The target is a BON domain-containing protein from Paracoccaceae.

Target sequence: MKKPIETPRNPMAAAPVNPPLVQPTDSALTGRVRQAIDGDGRLAGQNVTVAVRQGCVMLTGAVSKEFLRLLADARAGGVPGVLVVMNQLGVLQEGPMRQGPV

Starting binder, a nanobody (VHH): QVQLVESGGGLVQPGGSLRLSCAASGFTFRSYDFNWYRQVPGQGLEWVTSILPDGFQFYADSVKGRFTVSRDNPKSTVSLQMNSLKPEDTGVYYCMAVSEDDIDTDHWGQGTQVTVSS

Predicted complex (target, then binder):
């Protein structure tokens, strides 16, 4: 029984037209997700850990900005063979107000 | 150098709408990620929404379905359409730009006040 897809309504290119005949192994899928994350210059230096089990990707670690947490989710979910993304990334804050006006 | 100027803030009744604009200059607009933050009185900065060069948009849960971010690359502007406004949306709204080449260098505008009150 498949879980409903939780990806955003907007990305049209990610829907598989020809689903794979054989599901990738967890190890192969981990490598593909890792490449998708590392290929984005915003994410490449962030602390994102990927674990995969039967098409379920778990993201752990921490990123420096909230939109990066959501971007990592989107990059992982766009990889063929990924069925669901469980986003457990934190967002770092270091000391008082590293970000903000002026 | 990146310069950002927000406009379009004002006083509006609950349930009303406002459209904010962020005019950008001094850089290659197409290559930057744009963000809206708000400073609610007595609270810290809250991330509201982001729009990336490839069109990905992200929203805080508190504004999802009510706010829409957009960018107009030829005009170097980012817009925030705010519908169904609530008193808790009151605050100073800031536009922020950051590039993937230097994700830790934030460029901030001066902010525009939004007040939602009867």
């Amino acid at each position: 029984m498949k879980k409903p897809i939780e990806t955003p309504r907007n990305p049209m290119a990610a829907a598989p037209v020809n689903p794979p005949l054989v599901q990738p192994t967890d190890s192969a899928l981990t490598g593909r997700v890792r490449q998708a994350i590392d290929g984005d210059g915003r994410l490449a230096g962030q602390n994102v850990t990927v674990a995969v089990r039967q098409g379920c990707v778990m993201l752990t670690g921490a990123v420096s900005k909230e939109f990066l947490r959501l971007l990592a989710d989107a990059r992982a979910g766009g990889v063929p063979g990924v069925l669901v993304v469980m986003n457990q990334l934190g967002v770092l804050q270091e000391g008082p107000m590293r970000q903000g006006p002026v | 150098q990146v310069q950002l100027v927000e406009s379009g803030g004002g006083l509006v009744q609950p349930g009303g709408s406002l459209r904010l604009s962020c005019a950008a200059s001094g850089f290659t607009f197409r290559s930057y990620d744009f963000n809206w933050y708000r400073q609610v009185p007595g609270q810290g900065l809250e991330w509201v929404t982001s729009i990336l060069p490839d069109g990905f948009q992200f929203y805080a849960d508190s504004v999802k379905g009510r706010f829409t971010v957009s960018r107009d690359n030829p005009k170097s502007t980012v817009s925030l359409q705010m519908n169904s406004l609530k008193p808790e949306d009151t605050g100073v709204y800031y536009c922020m730009a950051v590039s993937e080449d230097d994700i830790d260098t934030d460029h901030w505008g001066q902010g525009t006040q939004v007040t939602v009150s009867s």

The site centres on a target helix bearing F67, L68, L70, L71, A74 and R75. Beside it, target loops supply R42 and K65, and the C-terminal tail supplies M97 and P101. Numbering runs sequentially along each chain, with no antibody scheme. Every structure and binding effect here is computed, and none is measured.

## Step 1: L52R

Substitution L52R, predicted affinity: far below the starting design. In CDR2, the binder's L52 rests against target R42, F67 and L71. Arginine gives no dependable pose, possibly because it puts a long, positive side chain on a greasy patch next to another arginine.

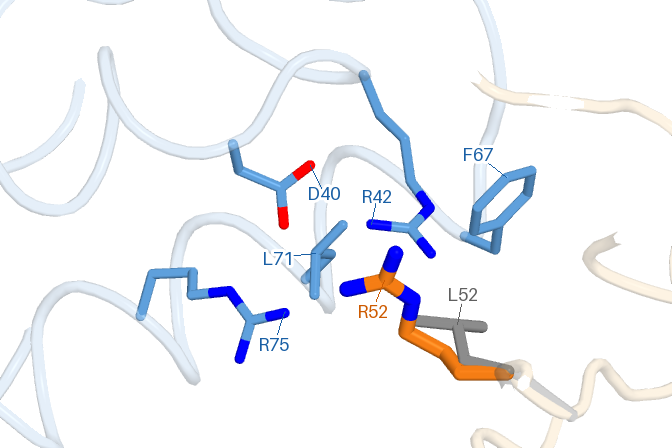
L52R overlaid on the earlier pose near target R42, F67, L71 and R75, with the old side chain gray, the new one orange and target residues blue. These views use one predicted model apiece and draw its polar contacts as dashes; some don't hold up in repeat predictions, and the text doesn't count them.

## Step 2: L52E

With L52E in place, predicted binding falls sharply. Glutamate could in principle pair with target R42, yet the model again cannot place the binder reliably. Since both charges fare badly, the likelier need is leucine's nonpolar surface.

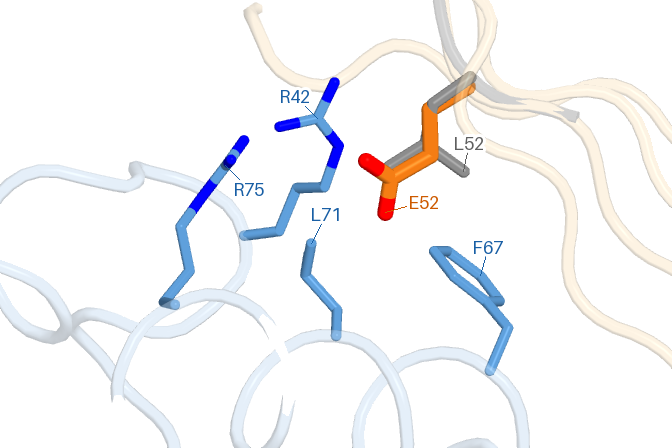
L52E overlaid on the earlier pose near target R42, F67, L71 and R75.

## Step 3: D106N

Should the binder carry D106N, its affinity is expected to drop steeply. D106, in the binder's CDR3, forms a salt bridge with target K65. Asparagine keeps the size but removes the charge, and the pose becomes uncertain, suggesting that this ion pair is an anchor.

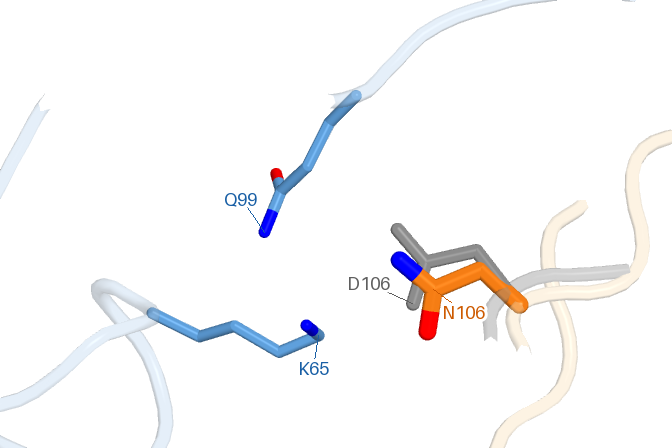
D106N overlaid on the earlier pose near target K65 and Q99.

## Step 4: F58Y

Assuming the binder acquires F58Y, the modelled complex is much less stable. The binder's CDR2 residue F58 lies on target L70, L71 and A74. Tyrosine yields no trustworthy pose, perhaps because its hydroxyl adds bulk and polarity against a nonpolar helix face.

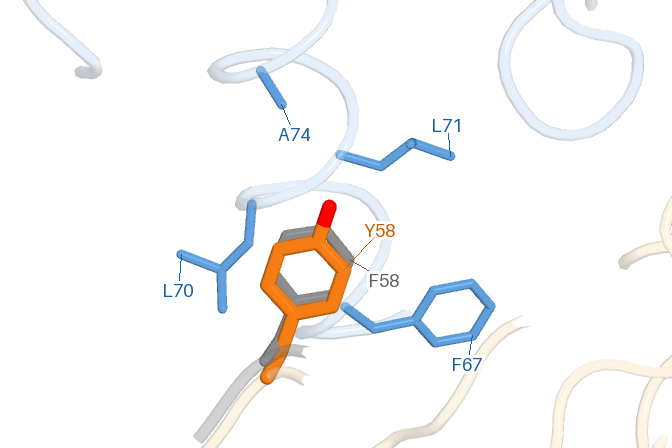
F58Y with target F67, L70, L71 and A74.

## Step 5: F58L

Substitution F58L, predicted affinity: up. Leucine stays on target L70 and L71 and trades A74 for F67, while binder F56 comes against L71. The binder gives up the contacts of L52 with target F67 and Y94 with target P101, along with the salt bridge from D54 to target R75. A smaller, branched hydrophobe may nest better among the helix leucines. This design becomes the current lead.

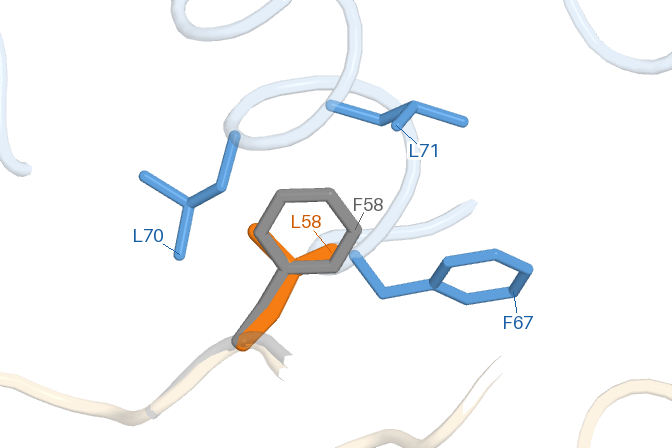
F58L, with the old binder laid onto the new pose, beside target F67, L70 and L71.

## Step 6: I103E

With I103E in place, computed binding falls far below the current lead. The binder's I103, in CDR3, sits against target R42 and L68, and its backbone hydrogen-bonds to target K65. Glutamate leaves the pose unresolved. Despite the positive neighbours, this spot seems to need a compact hydrophobe.

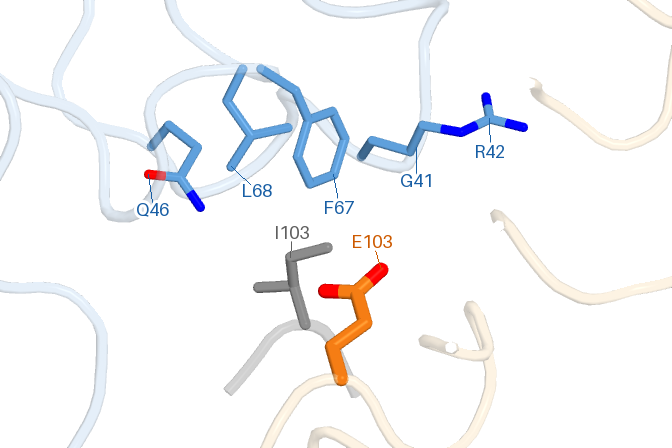
I103E with target G41, R42, Q46, F67 and L68.

## Step 7: D106E

Should the binder carry D106E, its affinity is predicted to rise. Glutamate keeps the salt bridge to target K65, lies along that side chain and also pairs with target R98. Binder L45, Y94 and I103 gain contact with target G100, P101 and K65, respectively. The extra methylene plausibly gives the same charge better reach. D106E joins F58L in the current lead.

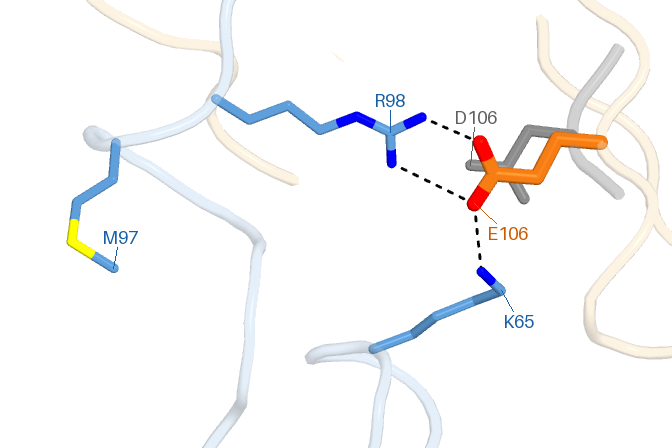
D106E with target K65, M97 and R98.

## Step 8: E100K

Assuming the binder acquires E100K, the modelled complex is about as stable as before. E100, in the binder's CDR3, touches target R42 and forms a salt bridge with it. Lysine keeps only the packing, and binder L45 leaves target G100. That bridge apparently contributes little overall. The current lead retains E100.

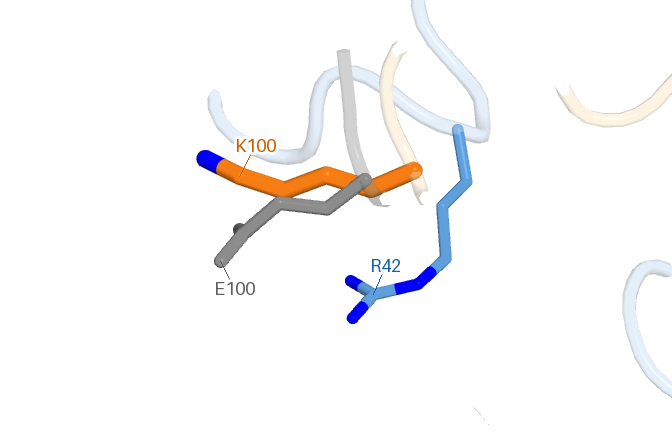
E100K with target R42.

## Step 9: S50V

Substitution S50V, predicted affinity: higher. Both serine and valine at this binder CDR2 position touch target F67, but valine offers the ring a fully nonpolar surface, which may account for the gain. Binder L45 moves from target G100 to M97, while binder L52 and L58 lose touch with target L71 and F67, respectively. S50V is carried into the current lead.

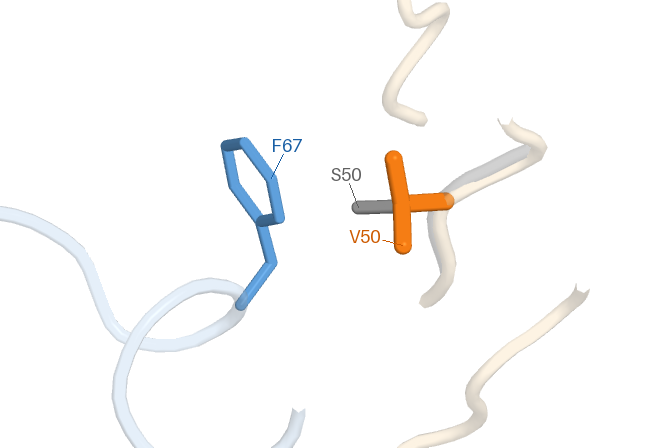
S50V with target F67.

## Step 10: E106Y

With E106Y in place, predicted binding drops heavily. In the current lead, binder E106 lies against target K65 and pairs with its charge, though the R98 bridge is no longer seen. Tyrosine produces no reliable pose. Together with the asparagine result, this points to a need for negative charge here.

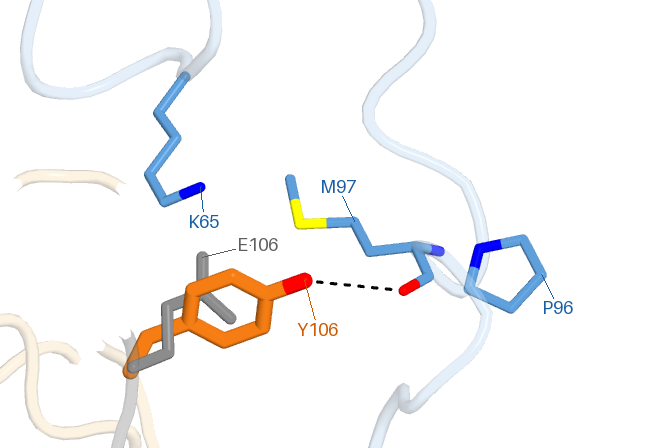
E106Y with target K65, P96 and M97.

## Step 11: I103Y

Should the binder carry I103Y, its affinity is expected to fall a long way. Isoleucine now fits among target R42, K65, F67 and L68, with its backbone hydrogen bond to K65. Tyrosine keeps only the R42 contact. Binder V98 also comes off target F67, and binder E106 stops packing against target K65. The ring is probably too large for this niche and displaces its CDR3 neighbours.

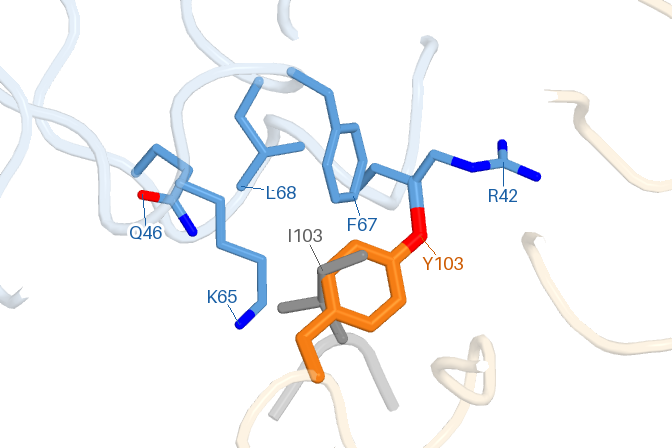
I103Y with target R42, Q46, K65, F67 and L68.

## Step 12: L58Q

Assuming the binder acquires L58Q, the computed complex is less stable. Leucine covers target L70 and L71, whereas glutamine reaches only L70. Binder L52 regains target L71 and binder D54 recovers its bridge to target R75, without making up the difference. As with tyrosine, a polar group seems ill suited to this helix face. L58 stays.

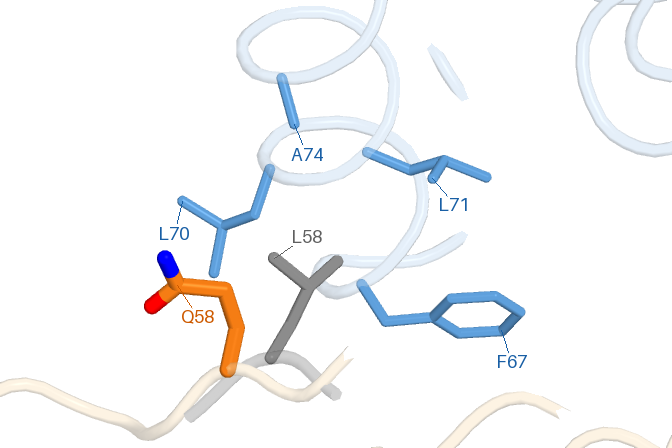
L58Q with target F67, L70, L71 and A74.

## Step 13: D104E

Substitution D104E, predicted affinity: essentially flat. The binder's CDR3 residue D104 only grazes target S64. Glutamate hydrogen-bonds to target Q46 and S64 and forms a salt bridge with K65, while binder I103 loses its packing on that lysine. The new polar bonds may merely offset that loss and the cost of shedding water. The current lead keeps D104.

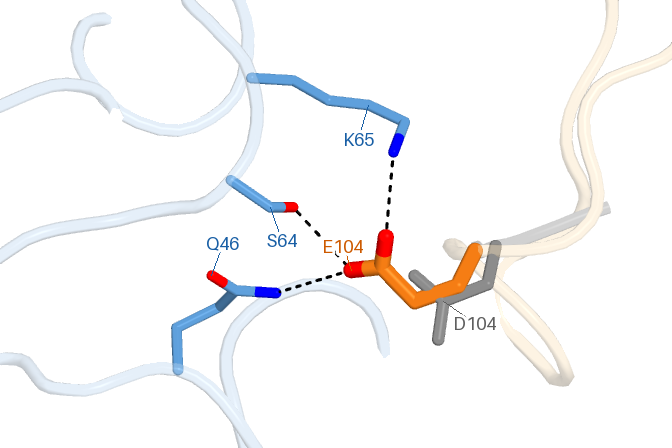
D104E with target Q46, S64 and K65.

## Step 14: E100K

With E100K in place, this time alongside V50, predicted binding stays about level. Binder E100 here touches target G41 and R42, hydrogen-bonds to the G41 backbone and pairs with R42, but also sits near the like charge of target D40. Lysine retains only the R42 packing. Relief of that repulsion may balance the lost bonds. The substitution is not carried forward.

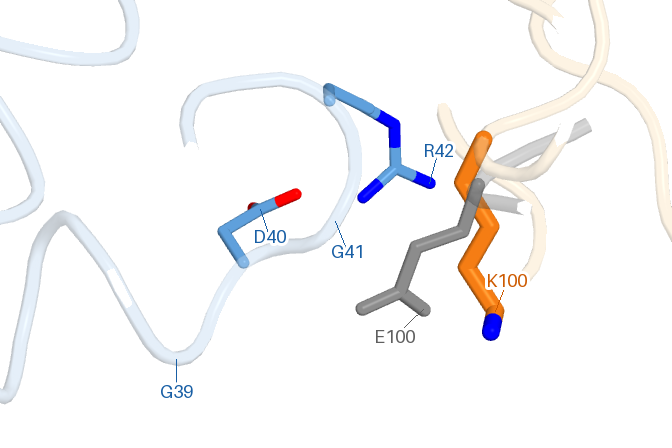
E100K with target G39, D40, G41 and R42.

## Step 15: N35A

Should the binder carry N35A, its affinity is predicted to fall steeply. N35, in the binder's CDR1, rests on target F67. Alanine makes no lasting contact, and the pose shifts. Binder W47 leaves target E66 and F67, and binder D33 moves its packing from target R42 to F67. Binder M96 also meets F67, and binder L58 reaches target D73. N35 seems to fill space that holds the binder in register around the ring.

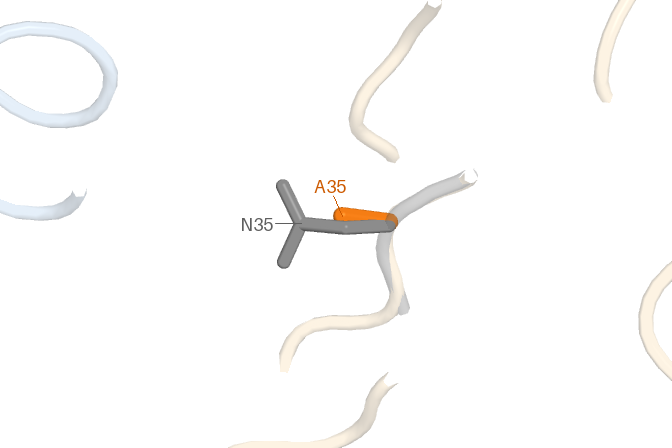
N35A, with the old binder laid onto the new pose and no target residue close enough to draw.

## Step 16: D33W

Assuming the binder acquires D33W, the modelled complex is far less stable. The binder's CDR1 residue D33 lies against target R42 and forms a salt bridge with it. With tryptophan, no convincing pose emerges. Lost charge, added bulk or both could be responsible, and this substitution cannot separate them.

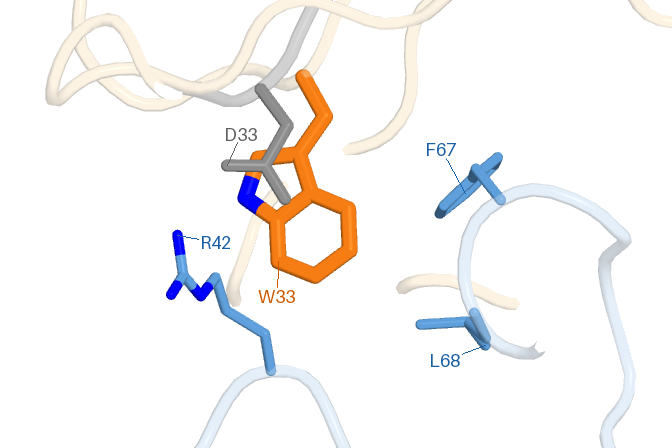
D33W with target R42, F67 and L68.

## Step 17: L52H

Substitution L52H, predicted affinity: sharply down. Binder L52 now touches only target R42, and histidine keeps that contact and adds target L71. Elsewhere, binder L45 loses target M97 and binder F56 loses target A74. These changes do not readily explain so large a drop, though all three replacements tried here are more polar than leucine.

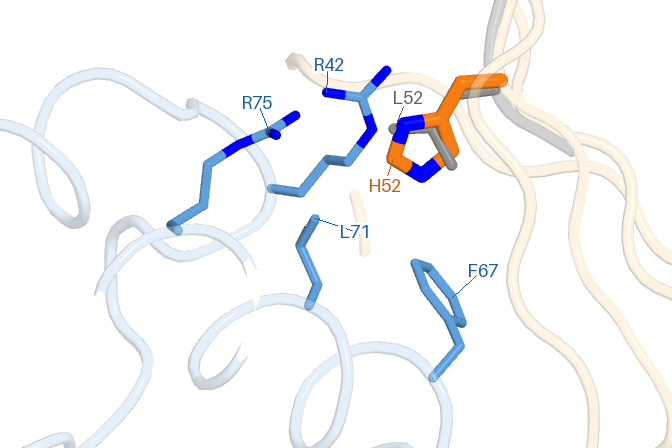
L52H with target R42, F67, L71 and R75.

## What the target wants

The best design carries F58L, D106E and S50V. Its predicted binding is far better than that of the start, and its interface is modelled with confidence.

Final sequence: QVQLVESGGGLVQPGGSLRLSCAASGFTFRSYDFNWYRQVPGQGLEWVTVILPDGFQLYADSVKGRFTVSRDNPKSTVSLQMNSLKPEDTGVYYCMAVSEDDIDTEHWGQGTQVTVSS

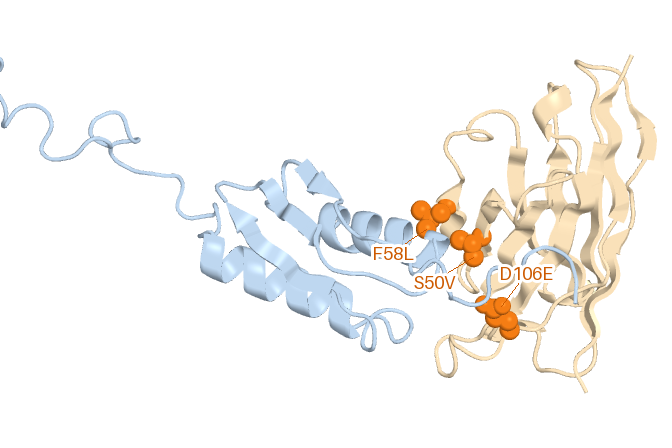
The whole final complex, with the target pale blue, the binder pale orange and side chains that differ from the start as orange spheres.

The predictions favor a close, largely nonpolar fit around target F67, which binder N35, W47, V50, V98 and I103 surround. Valine does better than serine at binder position 50, and trimming N35 to alanine is costly. Against target L70 and L71, binder position 58 prefers leucine to phenylalanine, while tyrosine and glutamine are best avoided. Binder positions 52 and 103 favor their aliphatic leucine and isoleucine over every charged or aromatic replacement tried.

Beside this core, the predictions favor an acid at binder position 106 facing target K65, with glutamate ahead of aspartate and neutral residues far behind. Binder D33 is worth keeping opposite target R42, although only tryptophan is tested there. Other salt bridges appear to matter less: removing the one at binder position 100 or adding one at 104 leaves predicted binding about the same.